The target is Thiamine-binding protein domain-containing protein.

Target sequence: MANALVSIQILPRTPEGESVIPYVDRAIDIIKASGVPYRVAPLETTMEGELGALLAVVQQMNEAMTELGCPSVISQIKIYYNPGEGASMDRLLEKYPDGR

Starting nanobody, numbered sequentially along its chain: EVQLVESGGGLVQPGGSLTLSCAASGFTIDKRFMAWYRQAPGKKRELVAGILGKYVIRYMDSVKGRFTISRDNAKNSVYLQMNSLRAEDTAVYYCATERDSSYGKGGFDNMDLWGQGTLVTVSS

Co-folded model of the target and the binder:
């Protein structure tokens, strides 16, 4: 069972003022490749899993930005950690099946 | 010229082990999605294991705990250690990568450079 939710909004500074969209797309590919459950939202993407594994994905996402030539990256991160009861996006959202 | 060359396939008994190697030339592997796929006769090609950098490693469910993907950037190579082999692991194993590490191409799902494959047969 997952013990954490981690949300991230990755905000790379792009070379020469390029659009951030292709860089964010690469960062989302990394989340997808990790195989963790995730949900993309307008401001952030939330991942569900083992906390250490989720933070490793976050680190890979940041490193990928500099590998693509971004001089710096701001990542806004929230962590929900519950090793006792676990963490589940579906369970937290079950009263709001349409996000309402 | 860019290429991937697999080696290490062969015939092995159930419960045995093999190590597959994938040597890359013409590019460096250290920033790219690298994967092992396999294809058994009459079946679709399927992702076995993938690796990106230090922190992203993925396995298909049926091989978790038995197979280990790793890479050696100094040798520009990716490895698949296969333990506790079963008859169902019999397949041609392919090394694959993205041709460039540019933007949003789908991670392990959009591989466009492939090796020739190496046959693994698990049989008594």
């Amino acid at each position: 069972m997952a013990n954490a939710l981690v949300s991230i909004q990755i905000l790379p500074r792009t070379p020469e003022g390029e659009s951030v969209i292709p860089y964010v797309d690469r960062a989302i590919d990394i989340i997808k490749a990790s195989g963790v459950p995730y949900r993309v939202a307008p401001l952030e993407t939330t991942m569900e899993g083992e906390l250490g594994a989720l933070l490793a994905v976050v680190q890979q996402m940041n490193e990928a930005m500099t590998e693509l030539g971004c001089p710096s990256v701001i990542s806004q991160i929230k962590i929900y950690y519950n090793p006792g009861e676990g963490a589940s996006m579906d369970r937290l959202l079950e009263k709001y099946p349409d996000g309402r | 010229e860019v290429q991937l060359v697999e080696s290490g396939g062969g015939l092995v008994q159930p419960g045995g082990s093999l190590t597959l190697s994938c040597a890359a030339s013409g590019f460096t592997i250290d920033k790219r999605f690298m994967a092992w796929y396999r294809q058994a006769p009459g079946k679709k090609r399927e992702l076995v294991a993938g690796i990106l950098g230090k922190y992203v490693i993925r396995y298909m469910d049926s091989v978790k705990g038995r197979f280990t993907i790793s890479r050696d950037n100094a040798k520009n190579s990716v490895y698949l250690q296969m333990n506790s082999l079963r008859a169902e692991d019999t397949a041609v194993y392919y090394c694959a990568t993205e041709r460039d590490s540019s933007y949003g191409k789908g991670g392990f799902d959009n591989m466009d450079l492939w090796g020739q494959g190496t046959l693994v047969t698990v049989s008594s």

Every structure here, and every gain, loss or tie in binding, is computed rather than measured.

## Y103S+G106R

What happens when Y103S+G106R removes a ring and adds a charge in the nanobody's CDR3? Computed binding falls sharply, so the starting design remains the template, the design that new variants build on.

In the template, Y103 rests against target P22, Y23 and L68, while the G106 backbone hydrogen-bonds to target D29. The variant has no reliable modelled placement. Either losing the ring or crowding the backbone could be responsible.

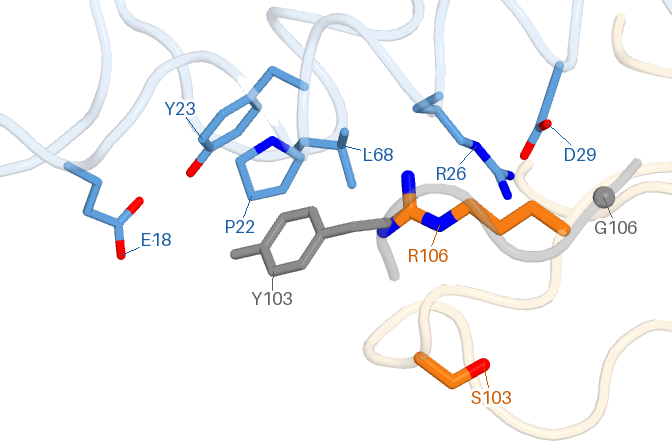
Y103S+G106R is overlaid on the template's pose near target E18, P22, Y23, R26, D29 and L68, with old side chains gray, new ones orange and target residues blue. These views use one predicted model apiece and draw its polar contacts as dashes; a bond that most other predictions lack is treated as absent in the text.

## M111L

Does M111L, exchanging one hydrophobic CDR3 residue for another, matter? Predicted binding is essentially unchanged, and the template keeps M111.

Neither side chain touches the target consistently. Binder Y103 loses its contact with target L68, apparently at little cost.

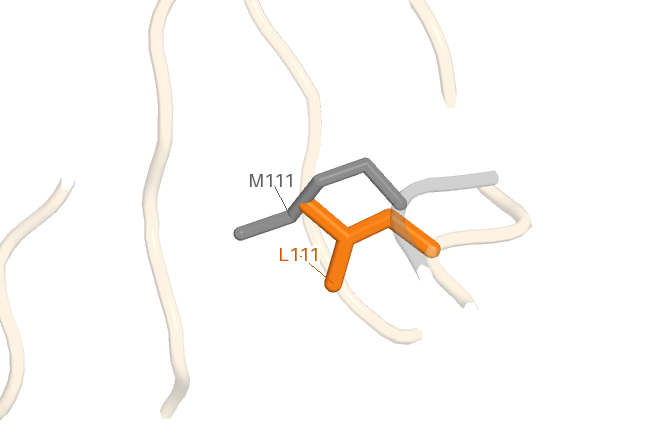
M111L is shown with no target residue near enough to draw.

## Y55W

How does CDR2 fare with the larger ring of Y55W? This variant is expected to be a weaker binder.

Binder Y55 lies against target A56, Q59 and Q60, with a hydrogen bond to Q59 and a backbone hydrogen bond to Q60. Tryptophan sits farther along that helix, against Q60, E63, A64 and E67, and hydrogen-bonds to E63. Although other contacts appear, binder L52 and K54 both lose their interactions with target Q60, suggesting that tyrosine seats the loop better.

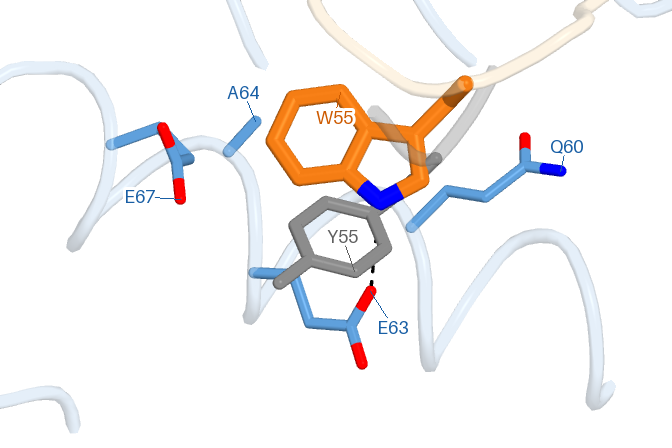
Y55W is shown near target Q60, E63, A64 and E67, with the template overlaid on the new pose.

## K54N

What follows when K54N puts a shorter, neutral residue in CDR2? The change is predicted to destabilize the complex.

Binder K54 makes a backbone hydrogen bond to target Q60, which asparagine could in principle retain. The variant's position is uncertain, so contacts do not explain the loss.

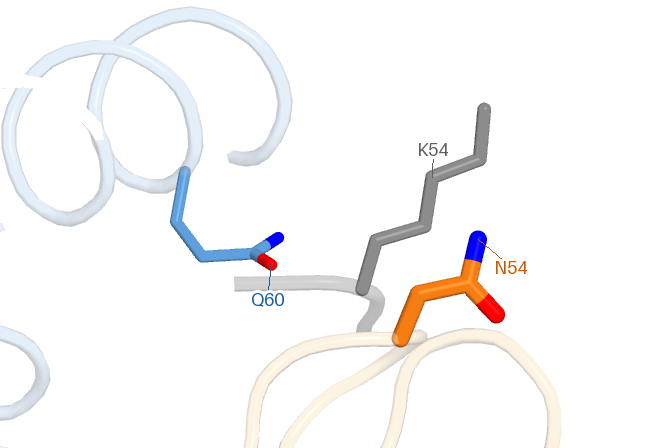
K54N is overlaid on the template's pose beside target Q60.

## K31G+V56W

How does K31G+V56W perform, trimming a CDR1 residue while enlarging one in CDR2? It is expected to be a much weaker binder.

Binder K31 contacts target E67 and makes a backbone hydrogen bond to target R26. Binder V56 nestles among target A33, S34 and Q60. No dependable arrangement emerges for the variant. Tryptophan may overfill that space, or glycine may loosen CDR1, but their effects cannot be separated.

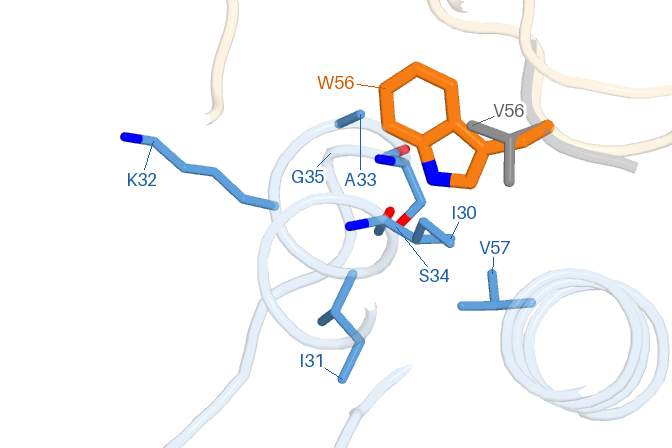
V56W is overlaid on the template's pose among target I30 through G35 and V57.

## L52Y

What does L52Y do by bringing another aromatic ring into CDR2? Computed binding goes up, and this variant becomes the template.

Tyrosine contacts target I30 and Q60, just as leucine does, while binder Y103 loses contact with target Y23. The list of partners does not explain the gain, though a broad ring may cover this helical surface more fully.

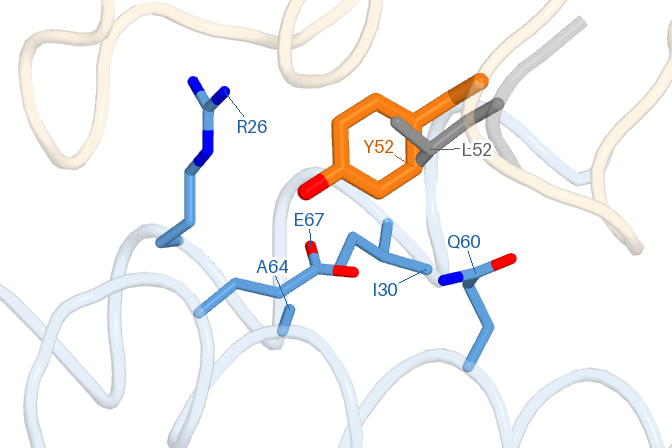
L52Y is shown with target R26, I30, Q60, A64 and E67.

## Y52R+G107S

What if Y52R+G107S replaces that ring with arginine and a CDR3 glycine with serine? The pair is predicted to destabilize the complex greatly.

The template's Y52 lies against target I30 and Q60, whereas its G107 only grazes target D29. The variant cannot be placed with confidence. A charge beside hydrophobic I30 could be costly, although serine might also disturb CDR3.

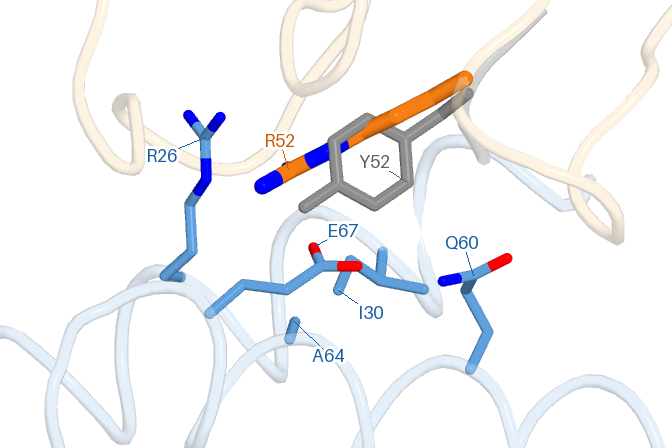
Y52R is overlaid on the template's pose near target R26, I30, Q60, A64 and E67.

## G107L

How does that glycine respond to a single change, G107L? Computed binding goes down.

Where glycine skims target D29, leucine reaches target A33. However, binder K105 and G106 lose their backbone hydrogen bonds to D29, and binder R58 loses its bond to the target K32 backbone. Glycine probably permits a loop shape worth more than the added hydrophobic contact.

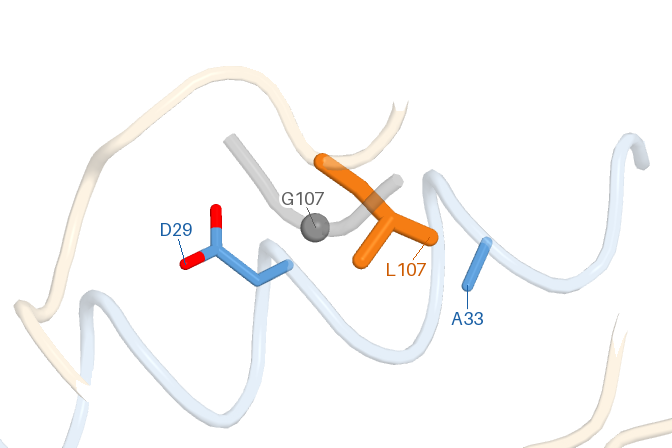
G107L is shown with target D29 and A33.

## K54N+G104R

What comes of K54N+G104R, which removes a positive charge from CDR2 and adds one to CDR3? This variant is expected to bind far more weakly.

In the template, K54 has its backbone bond to target Q60, and G104 lightly brushes target P22, D25, R26 and D29. The new geometry is unresolved. Since K54N alone costs less on the earlier template, arginine plausibly adds to the loss by crowding the target helix.

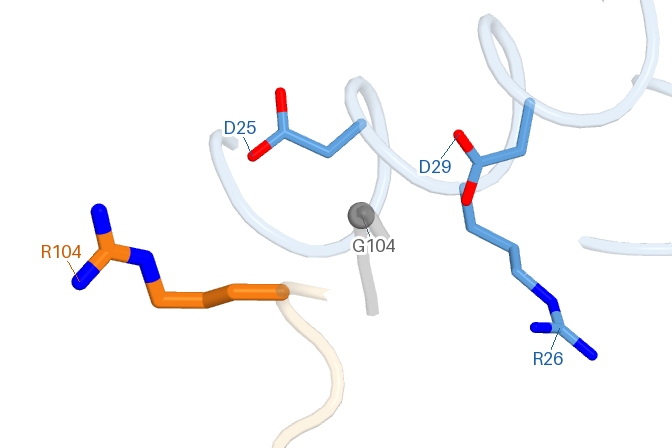
G104R is overlaid on the template's pose beside target D25, R26 and D29.

## Y52F

Does removing the hydroxyl through Y52F make a difference? Computed binding holds about level, and Y52 stays in the template.

Phenylalanine keeps the contacts with target I30 and Q60 and adds target A64. The tie suggests that the advantage over leucine comes from the ring, with little help from the hydroxyl.

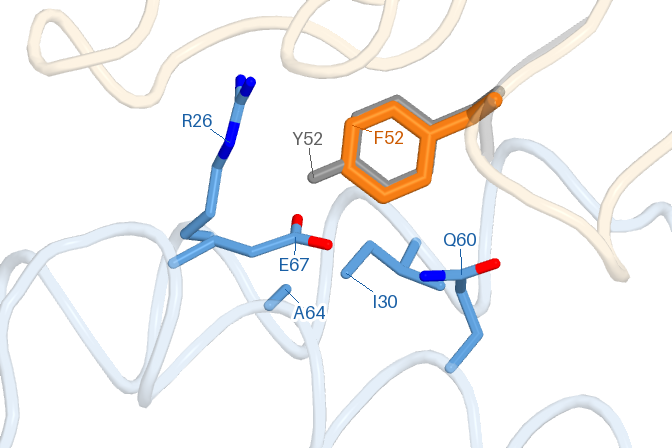
Y52F is shown with target R26, I30, Q60, A64 and E67.

## F108L

What happens when F108L trades a CDR3 ring for a branched chain? Predicted binding drops steeply.

Binder F108 leans on target A33, and the leucine variant finds no trustworthy pose. Alanine's tiny side chain may leave a shallow patch on the helix that a flat ring covers better.

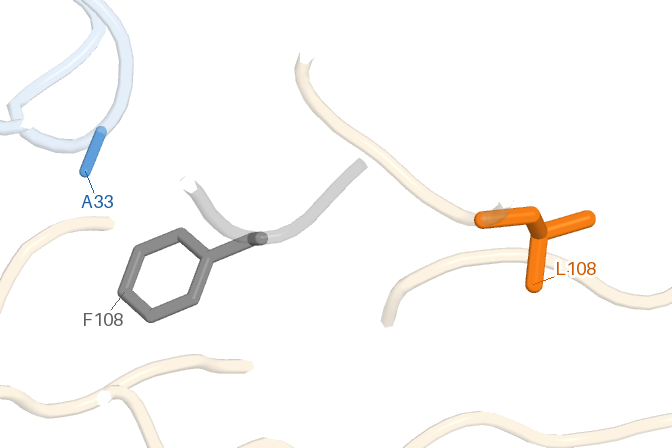
F108L is overlaid on the template's pose beside target A33.

## V56I

What does a single extra carbon in CDR2, from V56I, do? It is predicted to stabilize the complex and is carried into the template.

Isoleucine retains valine's contacts with target A33, S34 and Q60 and extends to the hydrophobic target residues I30 and V57. It seems to fill the space between the helices more completely. Nearby, binder K54 gains a salt bridge to target E63.

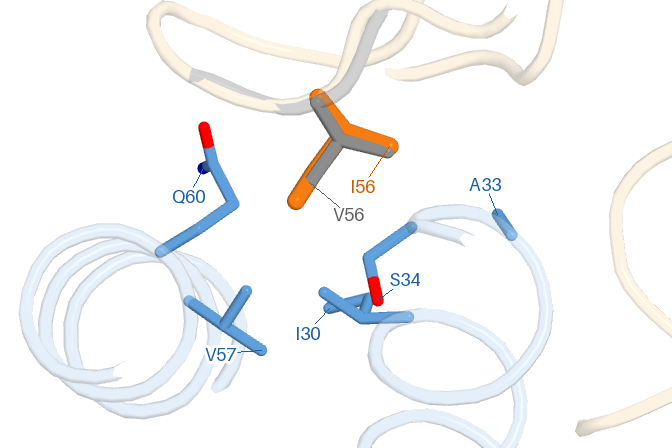
V56I is shown with target I30, A33, S34, V57 and Q60.

## G53Q

How does G53Q fare, giving a CDR2 glycine a polar side chain? The result is expected to be a much weaker binder.

Binder G53 makes only glancing contact with target Q60, and the variant's placement is too uncertain to interpret. Glycine may be needed for the loop's turn, or for its close approach to the helix.

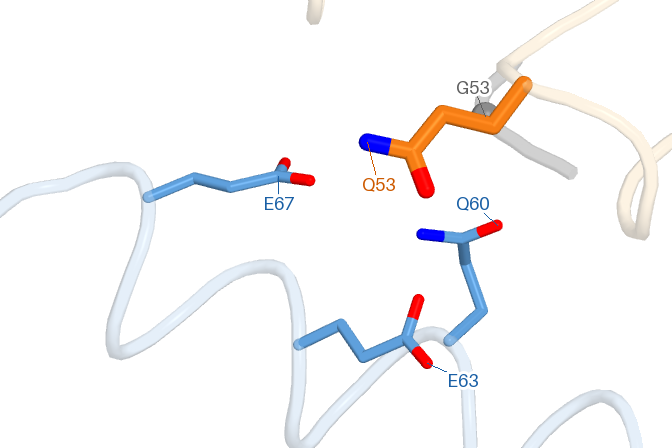
G53Q is overlaid on the template's pose near target Q60, E63 and E67.

## D30S+S101I

What results when D30S+S101I removes a CDR1 charge and makes CDR3 more hydrophobic? Computed binding rises, and both changes enter the template.

Binder position 30 has no lasting target contact before or after. Binder S101 makes a backbone hydrogen bond to target R26, whereas I101 only brushes target R26 and L68. The gains lie elsewhere: binder S102 takes over the backbone bond, binder Y103 settles against R26, and binder Y52 reaches target A64. The loops may be seated better, but neither change can be credited alone.

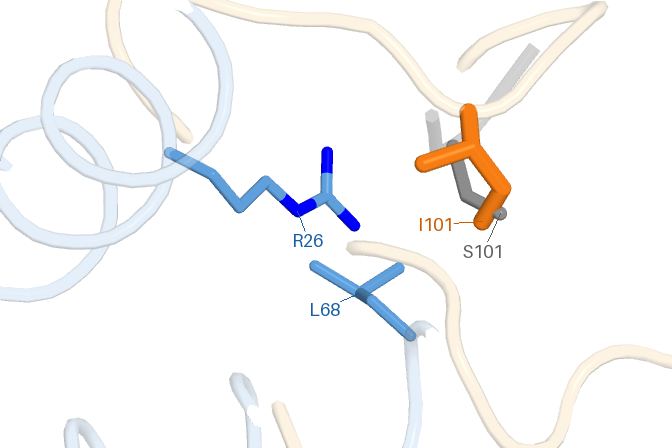
S101I is shown with target R26 and L68.

## Y103L

Can leucine stand in for the CDR3 tyrosine in Y103L? The change is predicted to destabilize the complex.

Both residues contact target P22 and R26, so the partners offer no explanation. A flat ring may simply fit against proline and arginine better than a branched chain does.

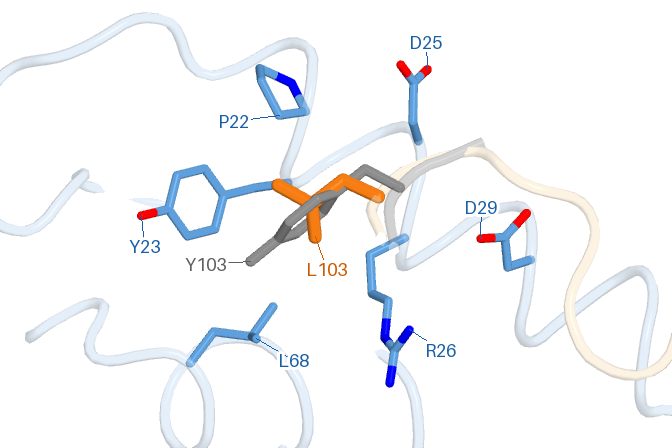
Y103L is shown with target P22, Y23, D25, R26, D29 and L68.

## F108M

How does a flexible hydrophobic chain, introduced by F108M, compare with phenylalanine? Computed binding goes down a long way.

Methionine still touches target A33, yet binder K54 loses its salt bridge to target E63, and binder S102 and K105 lose backbone bonds to target R26 and D29, respectively. Together with F108L, this suggests that the ring helps position the wider interface.

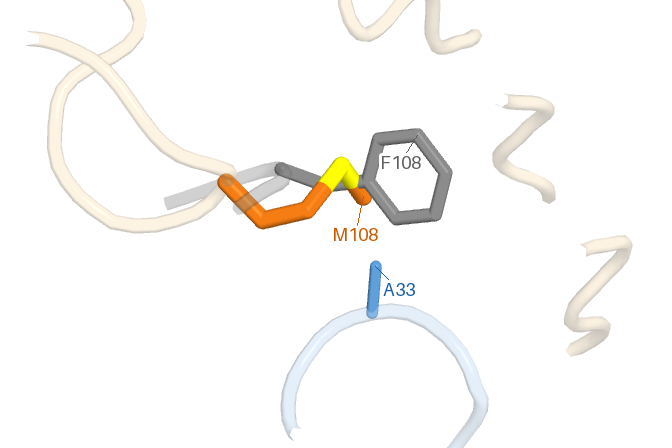
F108M is shown with target A33.

## R58Y

What is the effect of R58Y, which swaps a CDR2 charge for a ring? The variant is expected to be a weaker binder.

Binder R58 hydrogen-bonds to the backbone of target K32 and rests on target G35, just past the helix. Tyrosine merely skims target A33. Binder I101 gains firmer contact with target R26 and L68, but binder K31 and K105 lose hydrogen bonds to target E67 and D29, respectively. Arginine's reach and hydrogen-bond donors probably suit this helix end.

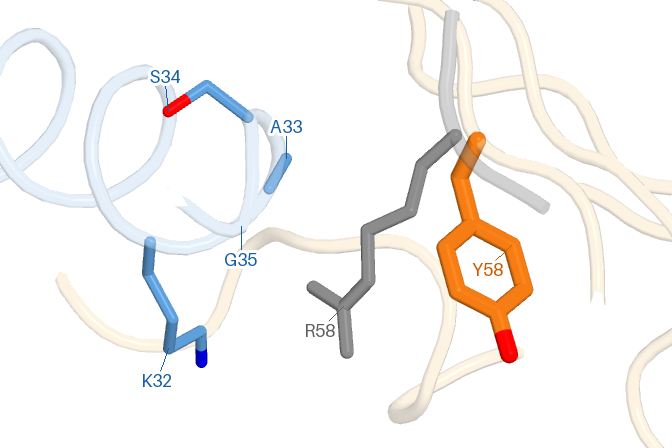
R58Y is shown with target K32, A33, S34 and G35.

## K31M+S102Y

What does K31M+S102Y do by neutralizing a CDR1 lysine and adding a CDR3 ring? It is predicted to destabilize the complex, so the template stands.

Binder M31 keeps lysine's backbone bond to target R26 and its contact with target E67, but loses the hydrogen bond to E67's backbone. Binder Y102 gives up serine's backbone bond to R26 to lie against target L68 and bond to its backbone. Among other shifts, binder R58 and G104 lose hydrogen bonds to target K32 and D29, respectively. The lost bonds may outweigh the new contacts, with either change responsible.

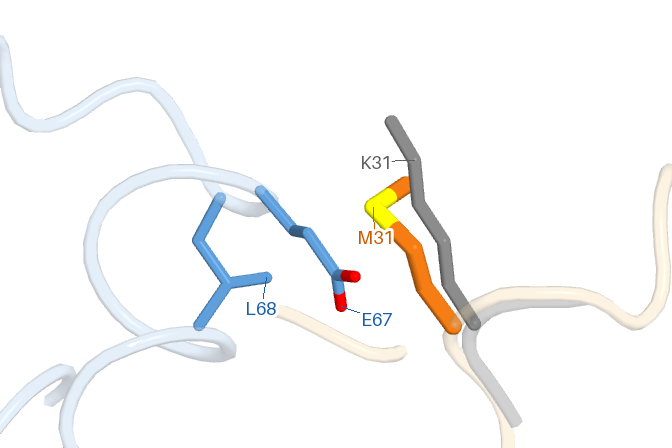
K31M is shown with target E67 and L68.

## What the predictions favor

The best design carries D30S+L52Y+V56I+S101I. It has a confidently modelled interface and is expected to be a much stronger binder than the starting nanobody.

Final sequence: EVQLVESGGGLVQPGGSLTLSCAASGFTISKRFMAWYRQAPGKKRELVAGIYGKYIIRYMDSVKGRFTISRDNAKNSVYLQMNSLRAEDTAVYYCATERDISYGKGGFDNMDLWGQGTLVTVSS

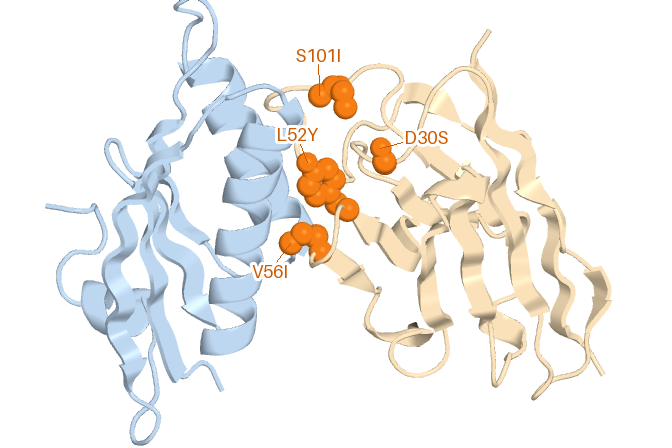
The final complex is shown with the target pale blue, the binder pale orange and side chains that differ from the start as orange spheres.

The predictions favor a binder that covers the helical surface around target I30, A33 and Q60 with closely fitted side chains. On the nanobody, that means tyrosine or phenylalanine at 52, tyrosine at 55, isoleucine at 56 and phenylalanine at 108, with Y103 against target P22 and R26. Binder S30 and I101 are supported only as a pair.

Polar contacts surround this patch. Binder K54 pairs with target E63, binder R58 reaches the target K32 backbone, and the CDR3 backbone bonds to target R26 and D29. Binder F33 also covers the first of these helices, and binder E98 and D109 form salt bridges with target R26 and K32, though no variant tests those three binder positions.

The predictions disfavor replacing the binder's rings at 103 or 108 with nonaromatic chains, enlarging Y55 to tryptophan, or giving up K54 or R58. They also favor keeping binder G53 and G107 and, on the less direct evidence of paired changes, avoiding arginine at 52, 104 or 106 and tryptophan at 56.